Q: How does a small helical protein grip a surface that mixes charged side chains, exposed backbone and hydrophobic patches? That is the problem posed by this N-terminal phage integrase SAM-like domain-containing protein from Streptomycetaceae.

Target: MVKKRNPNGSGTVTKRKDGRYQAAVYVPQPDGTRARKYVYGSTWLECDEKRQELVRRDRQNIPTPTRSAKLSEWLPYWLEHFIKPNRKRTTLDKYEMHIRLHLLPVLGSKTLEGVGTADVRRLIATVTKKVSVASAKESHLVLRTALSAAVR

Starting minibinder: SEERIEELQALMRGAVEIRNAAFRFLDRAAEDGDYSDEAFDRAEQIADDANAEWVKLMGLKVEEFERLFAEQ

Here is the predicted structure of the unmutated complex.
Amino acid sequence: MVKKRNPNGSGTVTKRKDGRYQAAVYVPQPDGTRARKYVYGSTWLECDEKRQELVRRDRQNIPTPTRSAKLSEWLPYWLEHFIKPNRKRTTLDKYEMHIRLHLLPVLGSKTLEGVGTADVRRLIATVTKKVSVASAKESHLVLRTALSAAVR
Amino acid sequence: SEERIEELQALMRGAVEIRNAAFRFLDRAAEDGDYSDEAFDRAEQIADDANAEWVKLMGLKVEEFERLFAEQ
């Protein structure tokens, strides 16, 4: 009998003592952590088909942070996958500038869950002093738009 | 309000704790195989509901940021 599983990983189909086949797949969670999800089948093939379908469905879902919910990871991902394909080049360039020069230096180490009012005040104050009130309002709009995308 | 955002963040942490407890049960049940299909289904539903709550709370937090910024 020929095994057809990939030896590299999580998601390998195994036979349980009760006779069912079981596989686990690591799936990203909304907060950026990973968890194992389990599928079962009465045959190896049935279980492996369920495993492959779960992997395929997960890859086709709207992108979420893959390792952590840090803004330093989310904001570049959002630019590449939400803004670049859908908005004008001038909008992309403006958002990229605000992220690189204003958002990441102040907020890059914060998580999506952890961004609070003090962080937003610090961003606004920093950009206002460094550039202008108008630029601070634009940086805040970019942040807000990106955070809203993270929960859709 | 700032208090509302802090409240939302605390509720989000609570949702993660509930989800993780359900995951710990599912991990143990997957190892032991000694639990009913109903217990598996319930724990999966608890984890799914907790994740849905986390997403809802995050959305409310973003809305509250919009409100707070307009006040400033």

A: It needs partners for the charges and nonpolar side chains shaped to the patches, here presented on two helices. Every structure and binding outcome that follows is computed rather than measured.

Q: Each design modifies the incumbent, the best binder so far. What do E7R, A39G and V62I do?

A: They are predicted to impair binding, and the complex cannot be modeled reliably. Only V62, on helix 2, had steady contacts, with target L147 and S148. Glycine at 39 could weaken that helix, but no substitution is isolated.

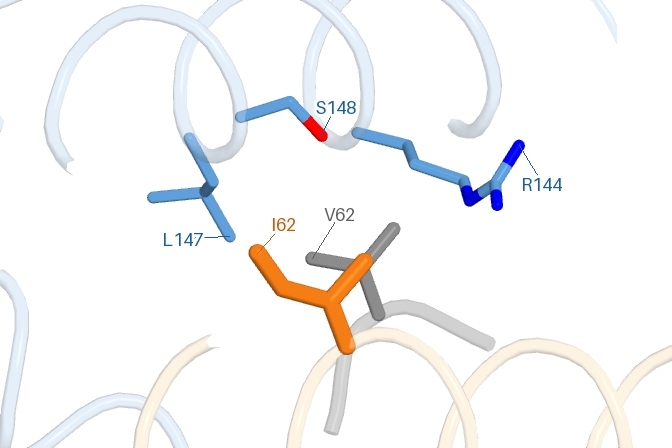
V62I near target R144, L147 and S148, with the old side chain gray, the new one orange and target residues blue. Throughout, dashed lines are the polar contacts of just the one model drawn; the text follows the consensus of the predictions, so the two can differ.

Q: And A29E, G59L and F69N?

A: Predicted affinity is lower. F69, late in helix 2, lay against target I124, K137 and H140; in a shifted pose, the smaller, polar asparagine meets L141 instead. L59 reaches target N86 and E29 finds no steady partner. Losing the ring's nonpolar surface may be the cost.

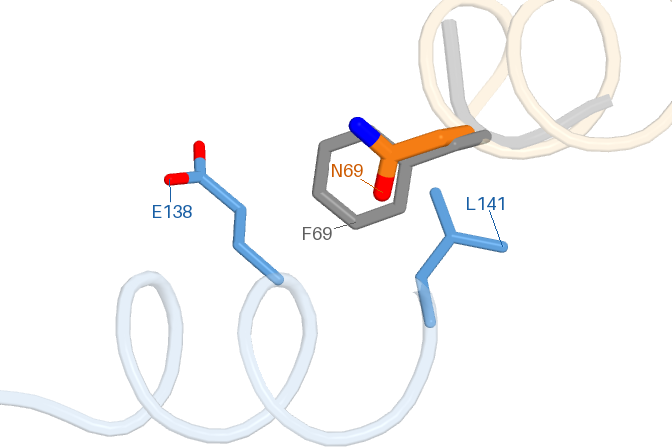
F69N near target E138 and L141, with the old binder overlaid on the new pose.

Q: What about Y35Q, N51Q and F65L?

A: This design comes out ahead in the prediction and becomes the incumbent. Loop residue Q35 grazes target T14, and position 51 trades target Q29 and P30 for T33. L65 only brushes target V115, G116 and V120, where phenylalanine packed. The smaller side chain may let the binder settle differently: the pose shifts, and its Q9 gains a hydrogen bond to the target's V115 backbone.

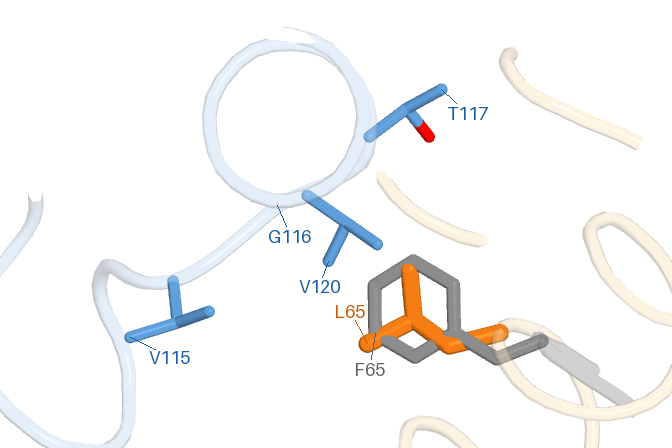
F65L near target V115, G116, T117 and V120, with the old binder overlaid on the new pose.

Q: How do D27L, F40E and K61W fare?

A: The calculation strongly disfavors them and yields no trustworthy pose. D27 and F40 had little contact, but K61, on helix 2, hydrogen-bonded to the backbone of target L112, E113 and V115. Tryptophan cannot mimic an amino group serving several carbonyls.

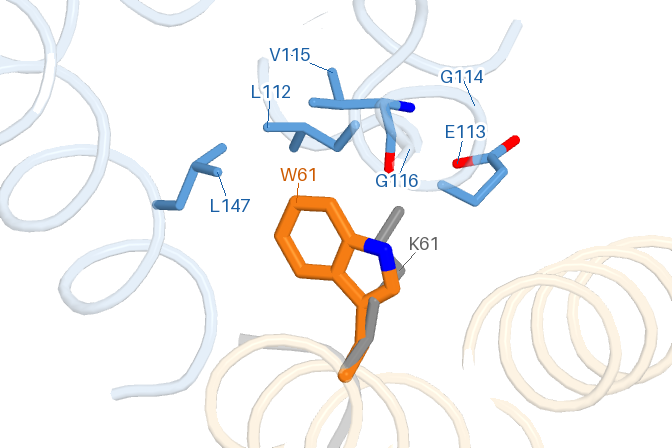
K61W overlaid on the earlier pose, near target L112 through G116 and L147.

Q: What happens with Q9E, K61L and F69E?

A: Predicted affinity is much lower, and the placement is uncertain. Q9, on helix 1, and K61 both lose side chains that donate hydrogen bonds to the target backbone around E113. F69E puts a charge in place of a ring that rested on target V120, I124 and their neighbors. Any of these could hurt.

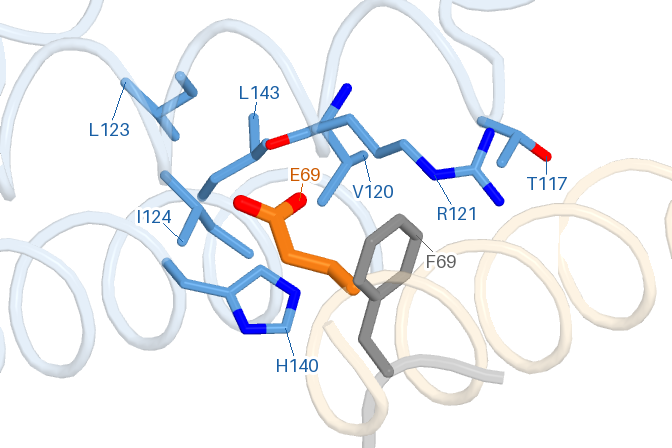
F69E overlaid on the earlier pose, near target V120, R121, I124 and H140.

Q: And I5N with Q51M?

A: The pair falls far behind in the prediction, without a dependable pose. I5, on helix 1, merely skimmed target G116 and T117, while Q51 rested on target T33. Such modest contacts do not explain the drop.

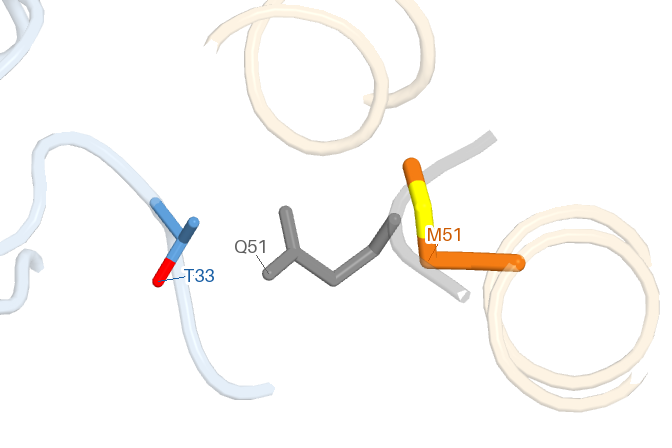
Q51M overlaid on the earlier pose, near target T33.

Q: What of E2I and E66Q?

A: They are predicted to impair binding sharply, leaving the pose in doubt. E2, at the start of helix 1, formed a salt bridge with target R121, and E66, on helix 2, lay against target R144. Removing two acids beside arginines plausibly weakens charge complementarity.

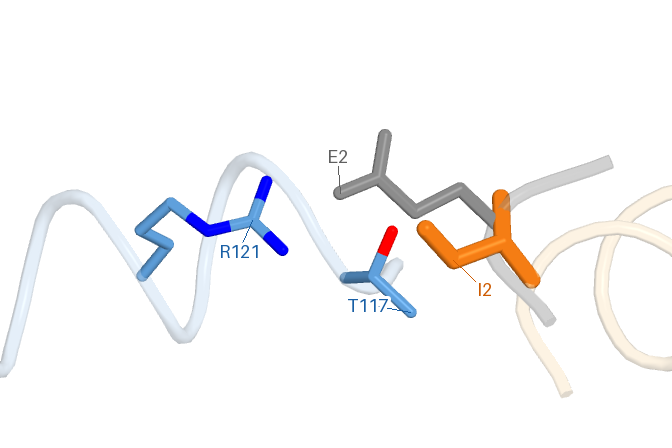
E2I near target T117 and R121.

Q: How about F40H, Q45E and F69M?

A: These are heavily disfavored by the calculation. In a shifted pose, H40 reaches target R5, while position 45 still has no steady partner. M69 keeps target V120 and H140 but loses T117, R121 and I124, suggesting that a flexible chain covers this patch less well than a ring.

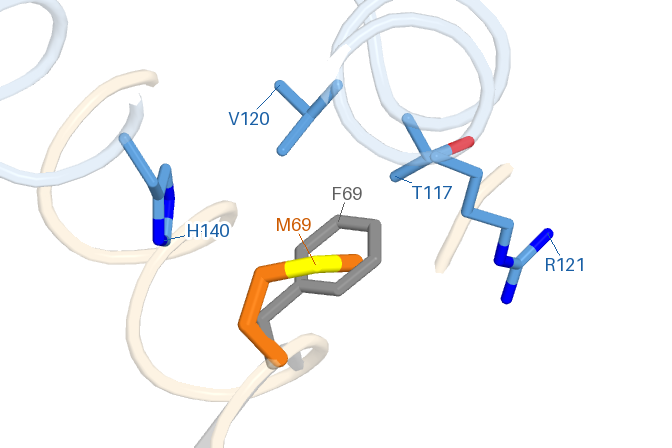
F69M near target T117, V120, R121 and H140, with the old binder overlaid on the new pose.

Q: What do Q9K and L26W give?

A: Much lower predicted affinity, and no reliable model. Q9 bonded to the backbone of target E113 through V115, where lysine's longer reach may not fit. L26, on helix 1, only grazed target Y26, but tryptophan's bulk could also interfere.

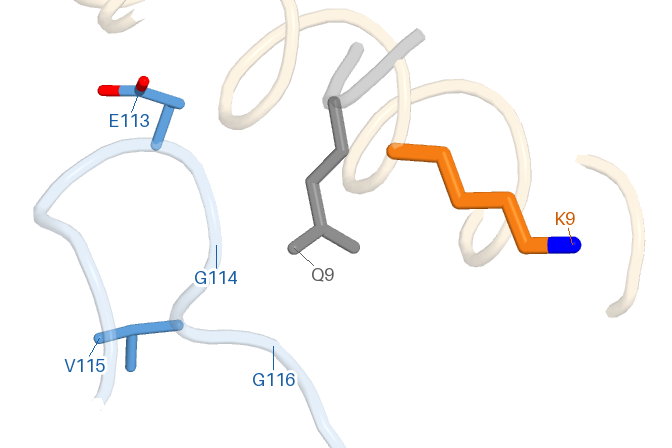
Q9K overlaid on the earlier pose, near target E113 through G116.

Q: And F23Q, A30M and F40K?

A: The calculation favors them, and all are carried forward. As the pose shifts, position 23 leaves target Y26 and R34, and position 30, also on helix 1, moves from target T12 to Y38. Methionine's long nonpolar chain plausibly suits that ring. Position 40 still lacks steady contact, while binder R19 gains target R67.

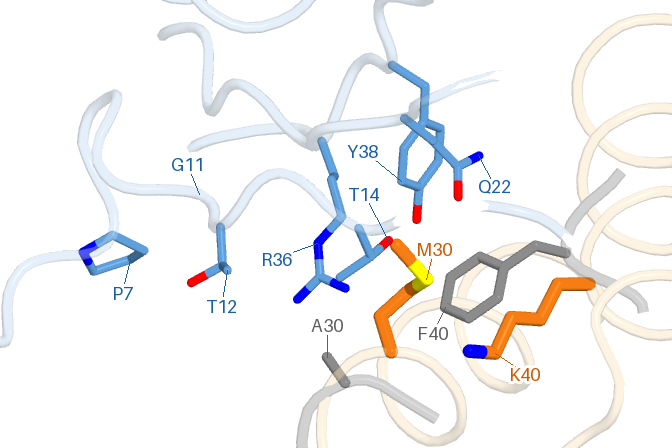
A30M and F40K with target residues including T12, Q22, R36 and Y38.

Q: What about A15L, E44S and V62I?

A: They are predicted to improve binding, giving a new incumbent. On helix 2, S44 stays against target Y40 and exchanges glutamate's hydrogen bond to it for one to the target's Y38 backbone. A short hydroxyl side chain may suit this close approach. I62 adds target V151 to L147, so its earlier setback may reflect other substitutions or a different pose. Position 15 has no steady contact either way.

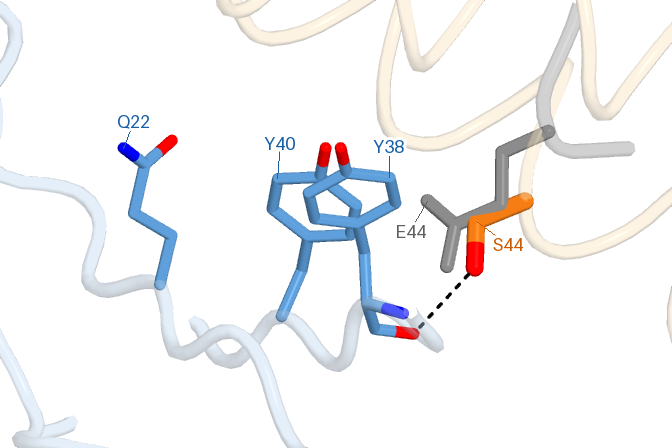
E44S near target Q22, Y38 and Y40.

Q: How do M12I and L68I compare?

A: Predicted affinity is higher, and both are kept. I12, on helix 1, touches target E113 as methionine did, while position 68 loosens its contact with target T117. Binder Q9 loses its bonds to the target's E113 through V115, but binder R19 and N20 gain hydrogen bonds to the target's R67 backbone and S68. The benefit may therefore be indirect.

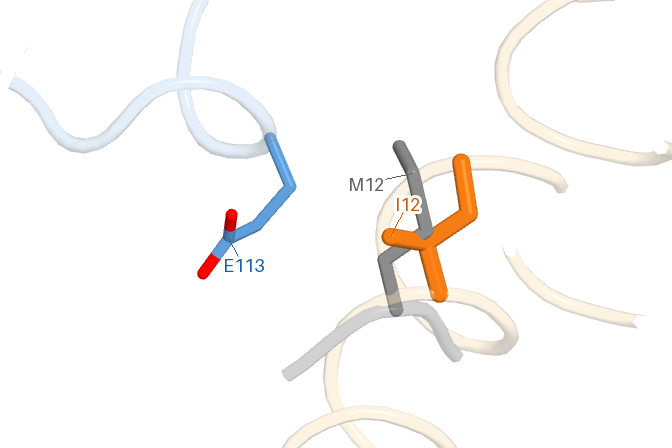
M12I near target E113.

Q: And E2S with L65M?

A: That design comes out behind in the prediction. Serine gives up the salt bridge to target R121 and the contact with T117, which probably outweighs M65 reaching target T117 as well as G116.

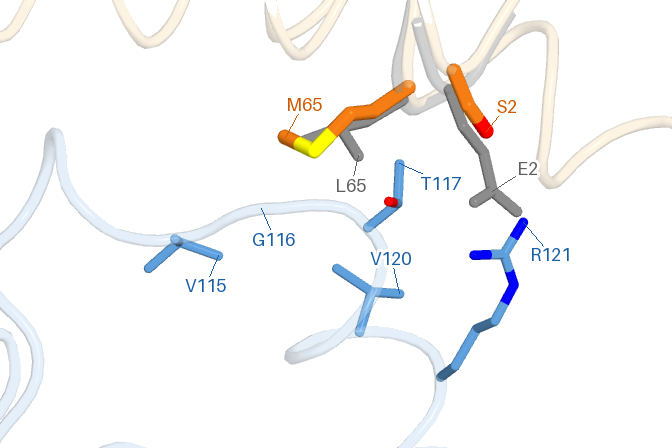
L65M and E2S near target V115, G116, T117, V120 and R121.

Q: What happens with M30A, K40W and M58D?

A: Predicted affinity drops steeply, and no pose is convincing. Alanine is probably too short for the contact M30 made with target Y38. M58, on helix 2, lay against target E113 and V151, so aspartate would face a like charge and a nonpolar group. K40W removes a charge near target R16, but any benefit is hidden.

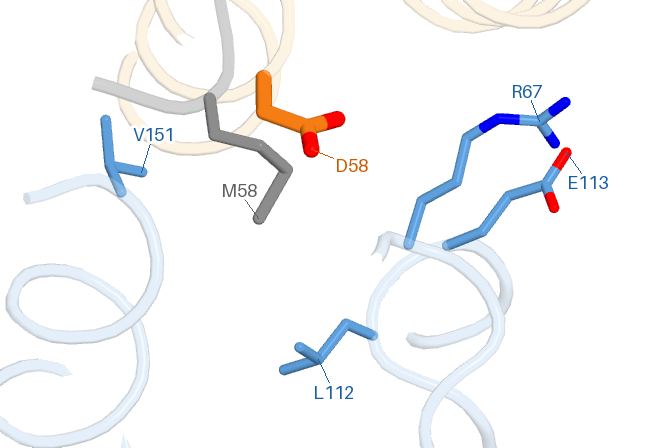
M58D near target R67, L112, E113 and V151.

Q: What if M30A and M58D come with I12M instead?

A: The calculation again strongly disfavors the design, with an uncertain pose. Both methionine and isoleucine at 12 have contacted target E113, so suspicion falls on the shared substitutions, facing target Y38 and V151, without separating them.

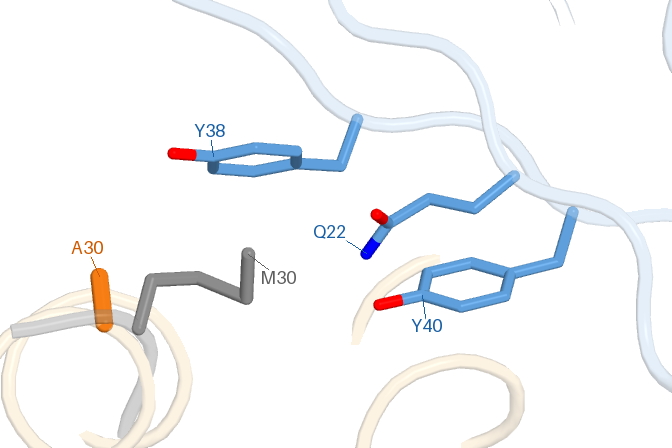
M30A overlaid on the earlier pose, near target Q22, Y38 and Y40.

Q: How do S44Q and K61W fare?

A: They are predicted to impair binding. Q44 lies against target Y38 and Y40, and W61 against target V115 and G116, but both lose their predecessors' hydrogen bonds to the target backbone. Bulk appears a poor exchange for those bonds.

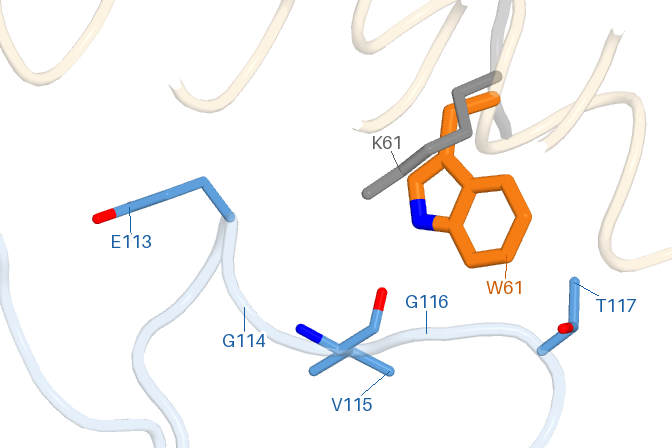
K61W near target E113 through T117.

Q: And R19Y, L26Q and S44N?

A: They come out far behind in the prediction. Y19 keeps target P65 and T66 but loses R67, while Q26 still touches target Y38 and N44 drops serine's bond to its backbone. Binder D27 gains a salt bridge to target R36, apparently too little to offset these losses and those of binder N20 with target S68 and binder D48 with target K37.

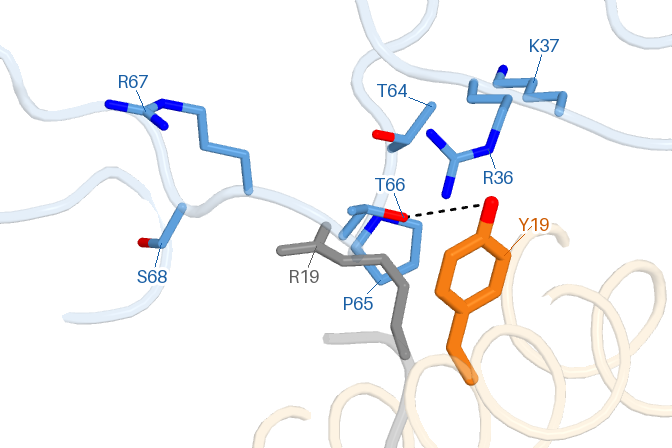
R19Y near target residues including P65, T66, R67 and S68.

Q: Which design is best overall?

A: The incumbent formed by adding M12I and L68I, with a confidently modeled interface and much higher predicted affinity than the start.

Its sequence: SEERIEELQALIRGLVEIRNAAQRFLDRAMEDGDQSDEAKDRASQIADDAQAEWVKLMGLKIEELERIFAEQ

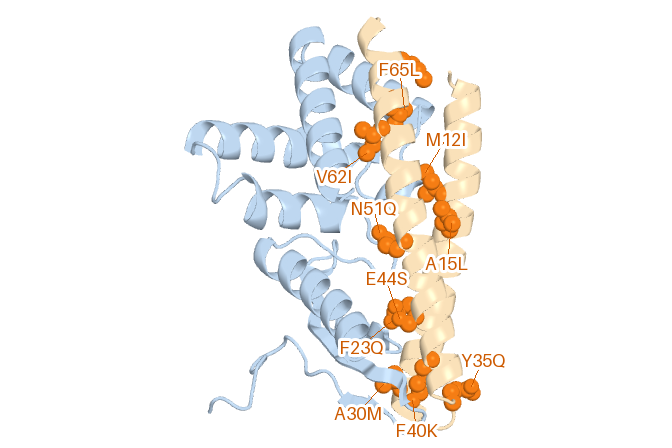
The whole final complex, with the target pale blue, the binder pale orange and side chains that differ from the start as orange spheres.

Q: What does this target want from a binder?

A: Substitutions came in groups, so individual roles are inferences. The predictions favor phenylalanine at binder position 69 against target V120, I124 and H140, nonpolar M58 and I62 around target V151, and M30 on target Y38. They favor hydrogen-bond donors that reach the target backbone: K61 for E113 and V115, a small S44 for Y38, R19 for R67 and Q9 for G116. Acids face the target's basic residues, with binder E2 at R121, E66 at R144, D37 at R16, D41 at R20 and D48 at K37.

The calculation disfavors designs that remove the ring at 69, neutralize E2, put a charge at 9, enlarge S44, replace K61 or R19 with hydrophobic or aromatic side chains, or combine alanine at 30 with an acid at 58.